# Substitutions at a nanobody interface with a nucleotidyltransferase domain protein

## The starting interface

The starting design was a nanobody (VHH) that sat, mainly through CDR2 and CDR3, against a largely helical surface of a polymerase beta nucleotidyltransferase domain-containing protein from unclassified Bacteroidota. All structures and outcomes came from computational assessment of the interface, not from experiment.

Target sequence: MEKRIFKKINTMNQEDENLDTIRMAASLSLPNIGIILFGSRAGNNARSYSDYDLLIVVKDTMETTAKMRYKQLLRKILAKSGIMSDIFIESEEEIKIKSQLPGHIIKIAINEGIRI

Starting design: QVQLVESGGGSVQAGGSLRLSCAASGNTDSVKAFGWFRQGPGKEREGVASIITIVDVTYYTDSVKGRFTISQDNAKNTIYLQMNSLKPEDTAMYFCAGMERISADILSVDGYRYWGRGTQVTVSS

Structure prediction before any mutation:
């Protein structure tokens, strides 16, 4: 019992630090963003080795080239901190459309995700 | 188990405004979207406006675009419908509804599990 409690506390502290790192890194070059964590890290089946699936919500639709540059930079910053990530960037208007499409990953993010 | 209670209905002249409120209680974290629906006499219940709360994204039926605004106050677990430039054809019983999982058509009744009892809106010429 003490080993399980000690391990659980240590796991929580590391995940809290990872979330803080994600918040800081994601906000470096984009103001007023939302961050939705989804996938296995958001659910009951969270595992310490799973990628962080991240939906970054922005106010205004970004051009594809700008999205790619931001994703690459954010992924690189997080990887240096030991955080492997899959990053999706969508404006409110893009989410409005994509959340209505059957099987779309954005619908999964909304249904299963948590705001961090 | 989520309870929804609407308020703010009433009678108003054409061109007027009303604000409806929907107070949510119970396991409200399980609700991913809220919607406002309306039903006129002899008509089927139709979607008016809905909101995906975690991302604050809104949807409107064509006949209310530019006139109605759905919004939320997460601290109060309350959803609002601001109704401006009201027309006699807006006369209906208005219902608040909650959806646990986003379906393909957020303005359709089919995906909504939780329903309030409704509040009457009457718009006279």
């Amino acid at each position: 019992m003490e080993k399980r409690i000690f391990k659980k506390i240590n796991t929580m502290n590391q995940e809290d630090e990872n979330l803080d790192t994600i918040r800081m890194a994601a906000s470096l070059s984009l103001p007023n963003i939302g961050i939705i964590l989804f996938g296995s890290r958001a659910g009951n089946n969270a595992r310490s080795y799973s990628d962080y699936d991240l939906l970054i919500v922005v106010k205004d639709t970004m051009e594809t080239t700008a999205k790619m540059r931001y994703k690459q930079l954010l992924r690189k910053i997080l990887a240096k901190s030991g955080i492997m990530s899959d990053i999706f960037i969508e404006s409110e208007e893009e989410i409005k459309i994509k959340s209505q499409l059957p099987g779309h990953i954005i619908k999964i993010a909304i249904n299963e995700g948590i705001r961090i | 188990q989520v309870q929804l209670v609407e308020s703010g209905g009433g009678s108003v002249q054409a061109g007027g405004s009303l604000r409806l409120s929907c107070a949510a209680s119970g396991n409200t974290d399980s609700v991913k979207a809220f919607g406002w629906f309306r039903q006129g006499p002899g008509k089927e219940r139709e979607g008016v406006a809905s909101i995906i709360t975690i991302v604050d994204v809104t949807y409107y039926t064509d006949s209310v675009k530019g006139r109605f605004t759905i919004s939320q106050d997460n601290a109060k677990n309350t959803i609002y419908l601001q109704m401006n430039s009201l027309k006699p054809e807006d006369t209906a019983m208005y219902f608040c509804a909650g959806m646990e999982r986003i379906s393909a058509d957020i303005l359709s009744v089919d995906g909504y599990r939780y329903w309030g009892r409704g509040t009457q809106v009457t718009v006279s010429s």

Residues were numbered sequentially along each chain, not by an antibody scheme. In CDR2, binder I52, I54, V55 and V57 covered a nonpolar patch formed by target I36, I95, I110 and I114. Binder Y59 lay against target K96 and Q100, with hydrogen bonds to S99 and the K96 backbone. In CDR3, R101 formed a salt bridge with target E112, I102 rested on target K107 and N111, and I106 met target Q100. CDR1 contributed K32, which touched target N111.

Each step tested one substitution in the working design, meaning the best design found up to that point.

## The edge of CDR3 and position 52 of CDR2

The first step, S103P, replaced a CDR3 serine that only grazed target K107. The variant was a poorer predicted binder and was set aside. It could not be placed on the target with confidence, and the serine's marginal contact did not explain why proline fared badly in this design.

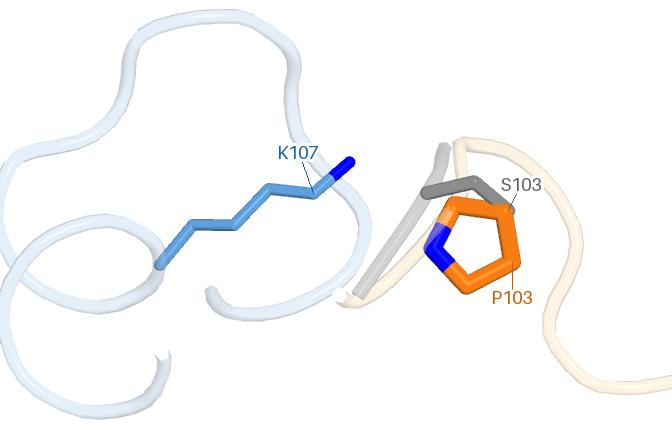
Binder S103P is shown with target K107, with the old side chain in gray, the new one in orange and the target in blue. Only one of the repeated predictions is pictured each time, with dashes for its possible hydrogen bonds; only those that persist from model to model count as bonds in the text.

In CDR2, I52V shortened an isoleucine that rested against target I110. This also gave a poorer predicted binder, for which no reliable arrangement of the complex emerged. Valine keeps the branched shape of isoleucine but has one carbon fewer, so the extra reach may have been needed to meet the target's nonpolar surface.

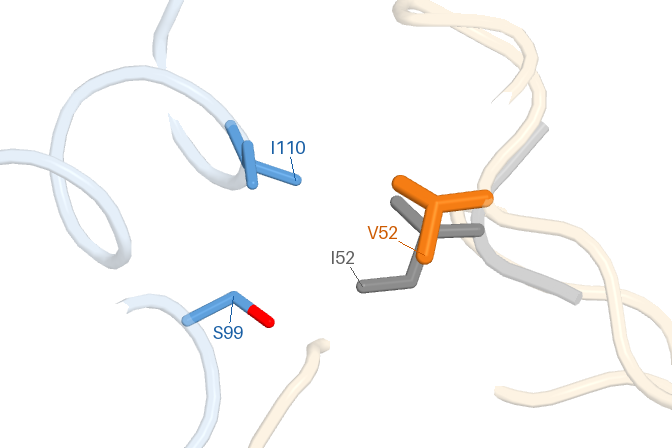
Binder I52V is shown with target S99 and I110.

D105Y put an aromatic ring in place of a CDR3 aspartate that lightly brushed target Q100. The result was a poorer predicted binder, so the starting sequence remained the working design. The variant's placement was uncertain. Added bulk or lost charge may have disturbed the loop, but the contacts gave no clear cause.

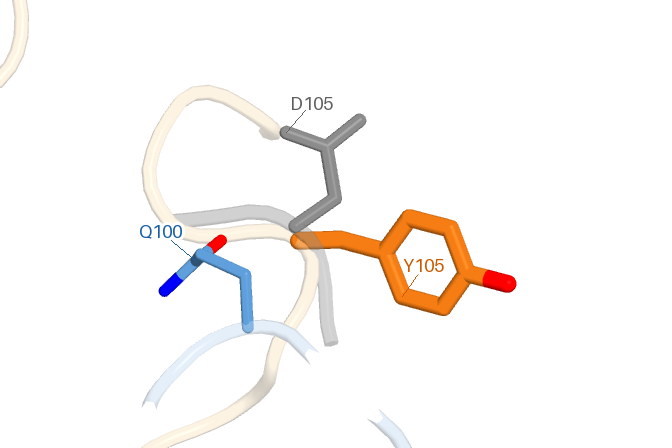
Binder D105Y, laid onto the earlier design's pose, is shown with target Q100.

## CDR3 along target Q100 to N111

A104D introduced a negative charge where an alanine had made only faint contact with target Q100. This variant was a better predicted binder and became the working design. The aspartate formed a salt bridge with target K107, and binder I102 gained contact with target I110. Pairing with the lysine was one plausible benefit, although a small polar side chain might also have suited the loop regardless of charge.

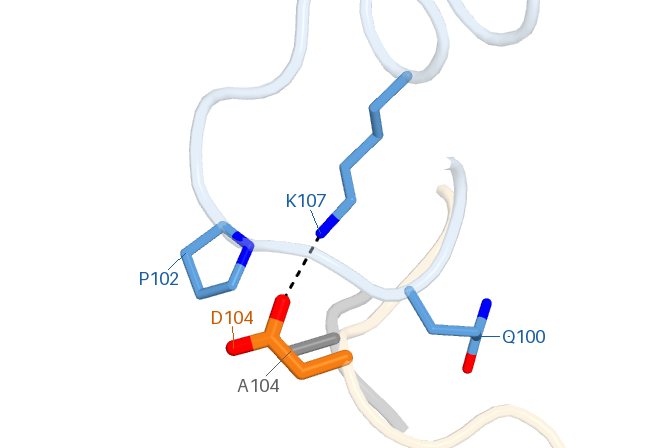
Binder A104D is shown with target Q100, P102 and K107.

S103F replaced the CDR3 serine, which now made a backbone hydrogen bond to target Q100. It produced a far poorer predicted binder, with no dependable model of the complex. A large ring may have been hard to accommodate where the backbone of the loop ran so close to the target.

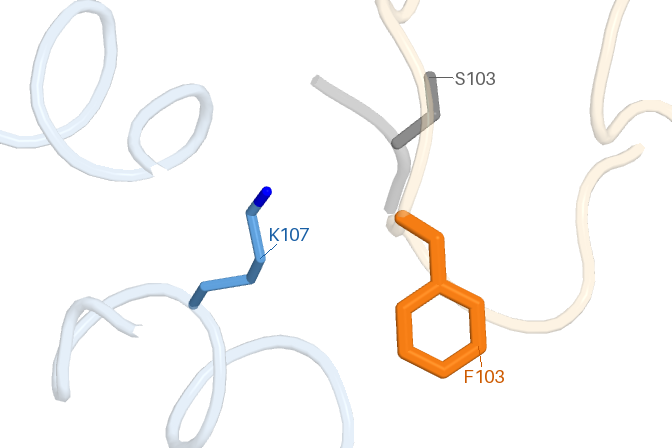
Binder S103F is shown with target K107.

I102R exchanged an isoleucine that lay against target K107, I110 and N111 and made a backbone hydrogen bond to N111. The arginine variant was a poorer predicted binder. The new residue instead formed hydrogen bonds with target S99, including its backbone. Binder K32 and R101 lost contact with target N111, and the salt bridge to target E112 disappeared, while CDR2 gained contacts with target G113 and I36. The new interactions apparently did not make up for removing a compact nonpolar residue from the face of the helix.

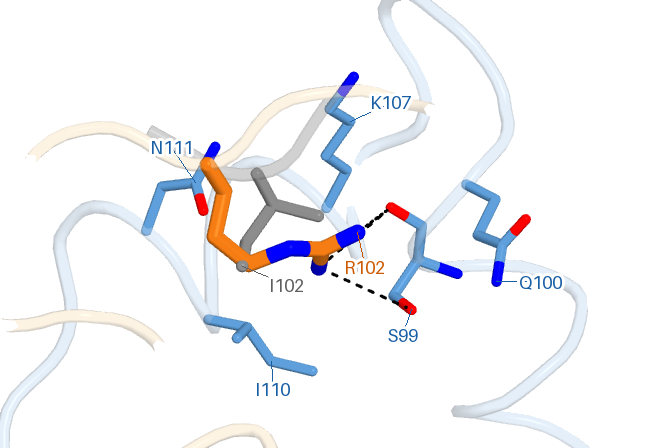
Binder I102R is shown with target S99, Q100, K107, I110 and N111.

I106D changed an isoleucine that leaned on target Q100 and held it through a backbone hydrogen bond. A far poorer predicted binder resulted, and the working design still carried only A104D. No trustworthy placement was found. Aspartate is short and costly to shield from water, which probably made it a poor substitute for a nonpolar side chain here.

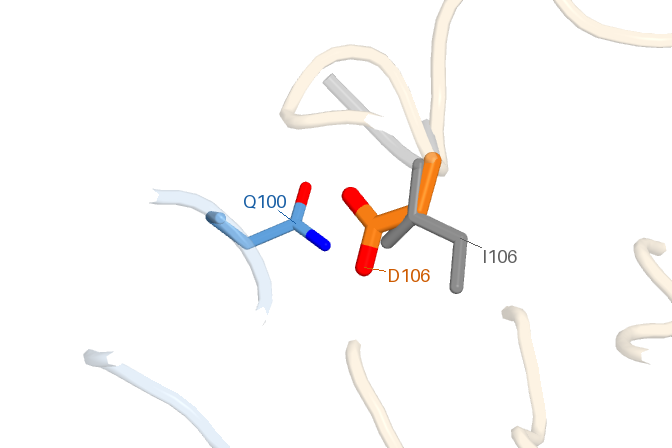
Binder I106D, laid onto the earlier design's pose, is shown with target Q100.

## Side chains around target K96, Q100 and K107

Y59E replaced the CDR2 tyrosine that lay across target K96 and Q100 and formed a hydrogen bond with the K96 backbone. The variant was a far poorer predicted binder, and its position on the target was unresolved. Although glutamate could in principle pair with the lysine, it lacks the broad surface of tyrosine, which may have mattered more.

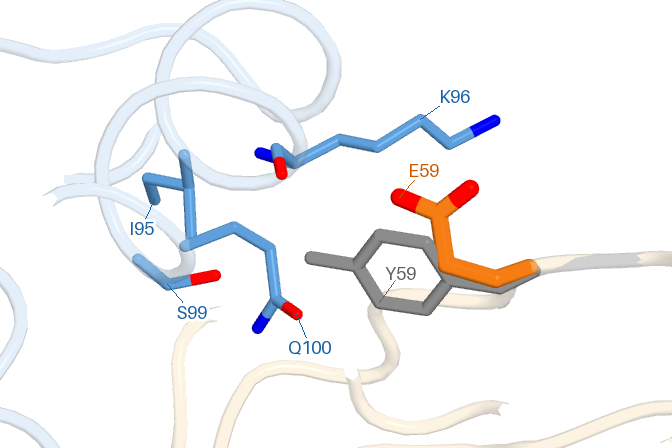
Binder Y59E, laid onto the earlier design's pose, is shown with target I95, K96, S99 and Q100.

Y59L put a branched nonpolar residue in place of the same tyrosine beside target K96 and Q100. It too made a poorer predicted binder. Leucine still touched K96 but kept neither the hydrogen bond nor the Q100 contact, and binder T58 lost its backbone hydrogen bond to target K96. Nonpolar contact seemed to reproduce only part of the tyrosine's role.

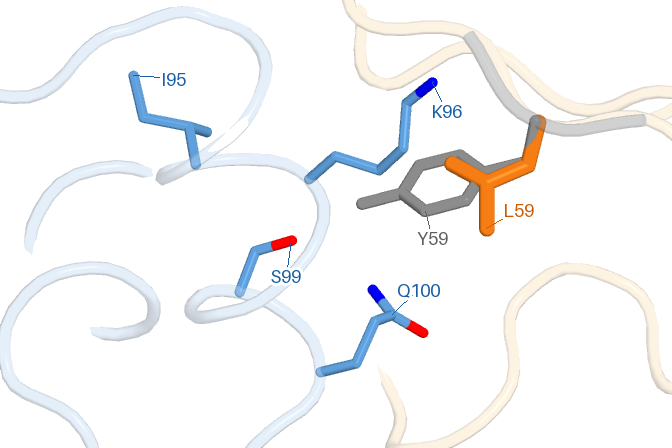
Binder Y59L is shown with target I95, K96, S99 and Q100.

In CDR3, I106M substituted a flexible nonpolar chain for the isoleucine on target Q100. Predicted binding was about the same, and isoleucine was retained. Methionine scarcely reached Q100 and lacked the backbone hydrogen bond. Binder I54 gained contact with target R115, while binder R101 lost its salt bridge and binder I102 its packing against target N111. Set beside the aspartate result, this suggested that nonpolar character mattered more at position 106 than the exact contact with Q100.

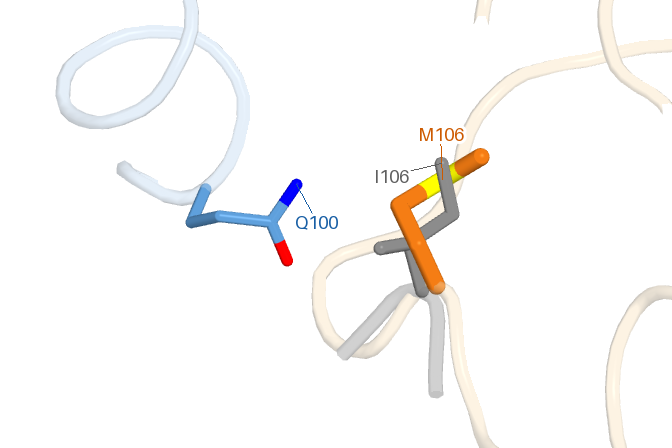
Binder I106M is shown with target Q100.

Y59F removed only the hydroxyl from the tyrosine that contacted target K96 and Q100. The outcome was a far poorer predicted binder that could not be positioned reliably. This pointed to a role for the hydroxyl, perhaps in hydrogen bonding. That could not be the whole explanation, because leucine also lacked the group and cost less. A rigid ring without its polar tip may have fitted less well than a smaller side chain.

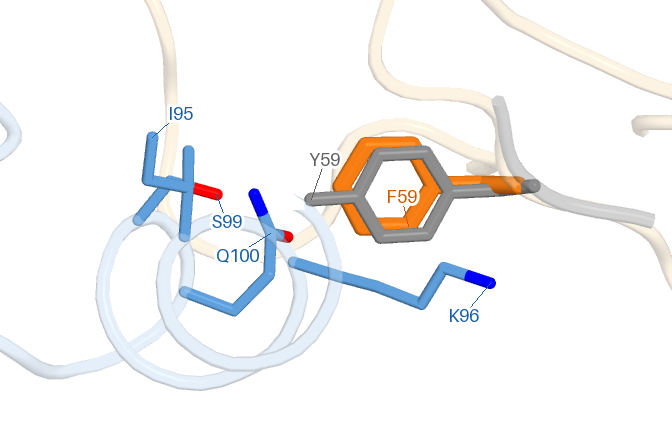
Binder Y59F is shown with target I95, K96, S99 and Q100.

D104T replaced the CDR3 aspartate paired with target K107. The variant was neither a clearly better nor a clearly poorer predicted binder, so aspartate stayed. Threonine lost the salt bridge and only skimmed target Q100, while binder V55 regained contact with target I36. The salt bridge therefore appeared dispensable, and the earlier gain over alanine may have reflected a broader preference for a small polar residue.

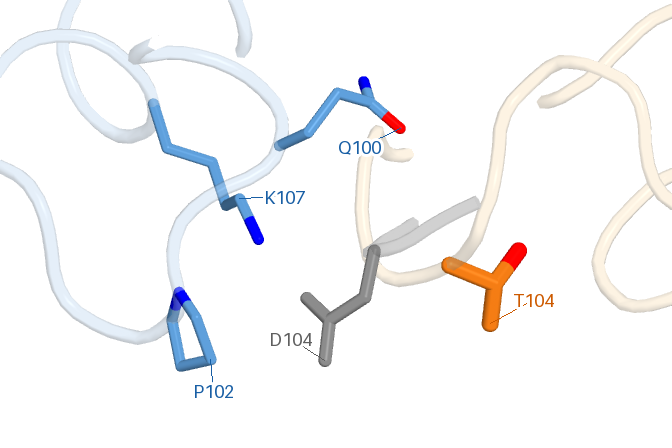
Binder D104T is shown with target Q100, P102 and K107.

## CDR2 against target E92 to K96

V57I added one carbon to a valine that sat against target E92, I95 and K96. This yielded a better predicted binder, and the substitution joined A104D in the working design. Isoleucine touched the same target residues, while binder V55 lost contact with target I95. With no new partner to account for the gain, the likely reason was fuller packing against I95 and the nonpolar stems of the two charged side chains.

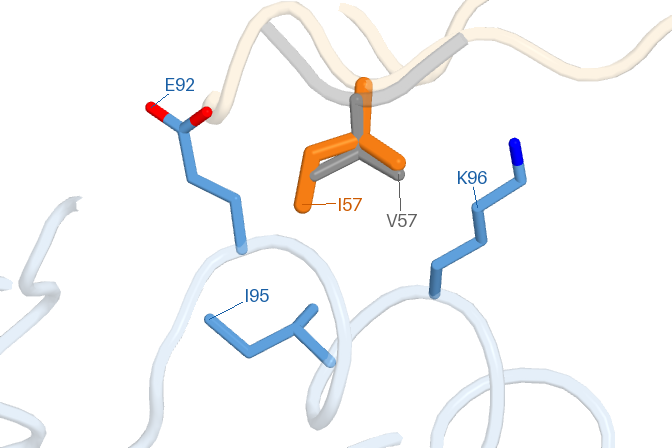
Binder V57I is shown with target E92, I95 and K96.

T58N altered the neighboring threonine, which made a backbone hydrogen bond to target K96. Predicted binding was essentially unchanged, and the substitution was not carried forward. Asparagine preserved the same bond, consistent with an interaction that depended little on the side chain.

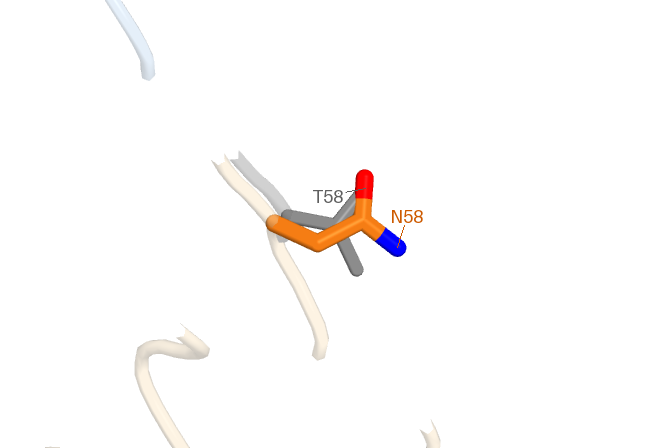
Binder T58N is shown with no target residue near enough to be drawn.

## The CDR3 backbone at target Q100

S103P was tested again, now alongside A104D and V57I, replacing a serine that made a backbone hydrogen bond to target Q100. This time the variant was a better predicted binder and became the working design. Proline kept that bond, and binder I54 gained contact with target R115. Binder Y59 lost a hydrogen bond to target S99, binder R101 its salt bridge to target E112, and binder D104 a contact with target P102.

These changes did not readily explain the gain. Proline restricts the backbone and may have steadied a loop shape favored in this sequence but not in the starting one. No step showed which of the two earlier substitutions accounted for the reversal.

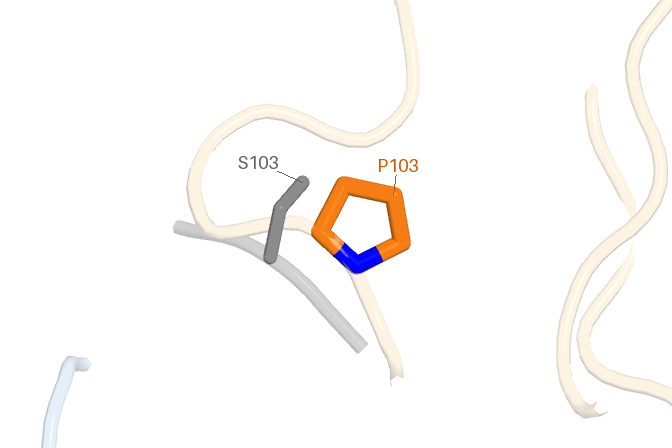
Binder S103P is shown with no target residue within drawing range.

## The interface as a whole

The best design carried V57I, S103P and A104D. It was a far better predicted binder than the starting design, and its interface was modelled with confidence.

Final design: QVQLVESGGGSVQAGGSLRLSCAASGNTDSVKAFGWFRQGPGKEREGVASIITIVDITYYTDSVKGRFTISQDNAKNTIYLQMNSLKPEDTAMYFCAGMERIPDDILSVDGYRYWGRGTQVTVSS

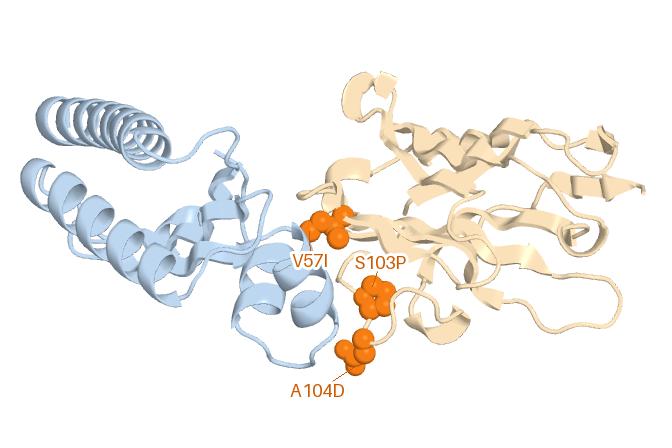
The whole final complex is shown with the target in pale blue, the binder in pale orange and the side chains changed by V57I, S103P and A104D as orange spheres.

In CDR2, the predictions favored branched nonpolar side chains over target I36, I95, I110 and I114, with isoleucine preferred to valine at binder positions 52 and 57. Binder I54 and V55 also covered this patch but were never varied. Beside target K96 and Q100, tyrosine at binder position 59 outperformed every replacement tried, whereas position 58 accepted threonine or asparagine.

In CDR3, they favored isoleucine at position 102 against target K107, I110 and N111, a small polar residue such as aspartate or threonine at 104, and a nonpolar residue such as isoleucine or methionine at 106. Proline at 103 was favored only in the design that already carried A104D and V57I. The predictions argued against shortening binder I52, replacing Y59, placing large aromatic rings at 103 or 105, and putting charged side chains in place of the isoleucines at 102 and 106.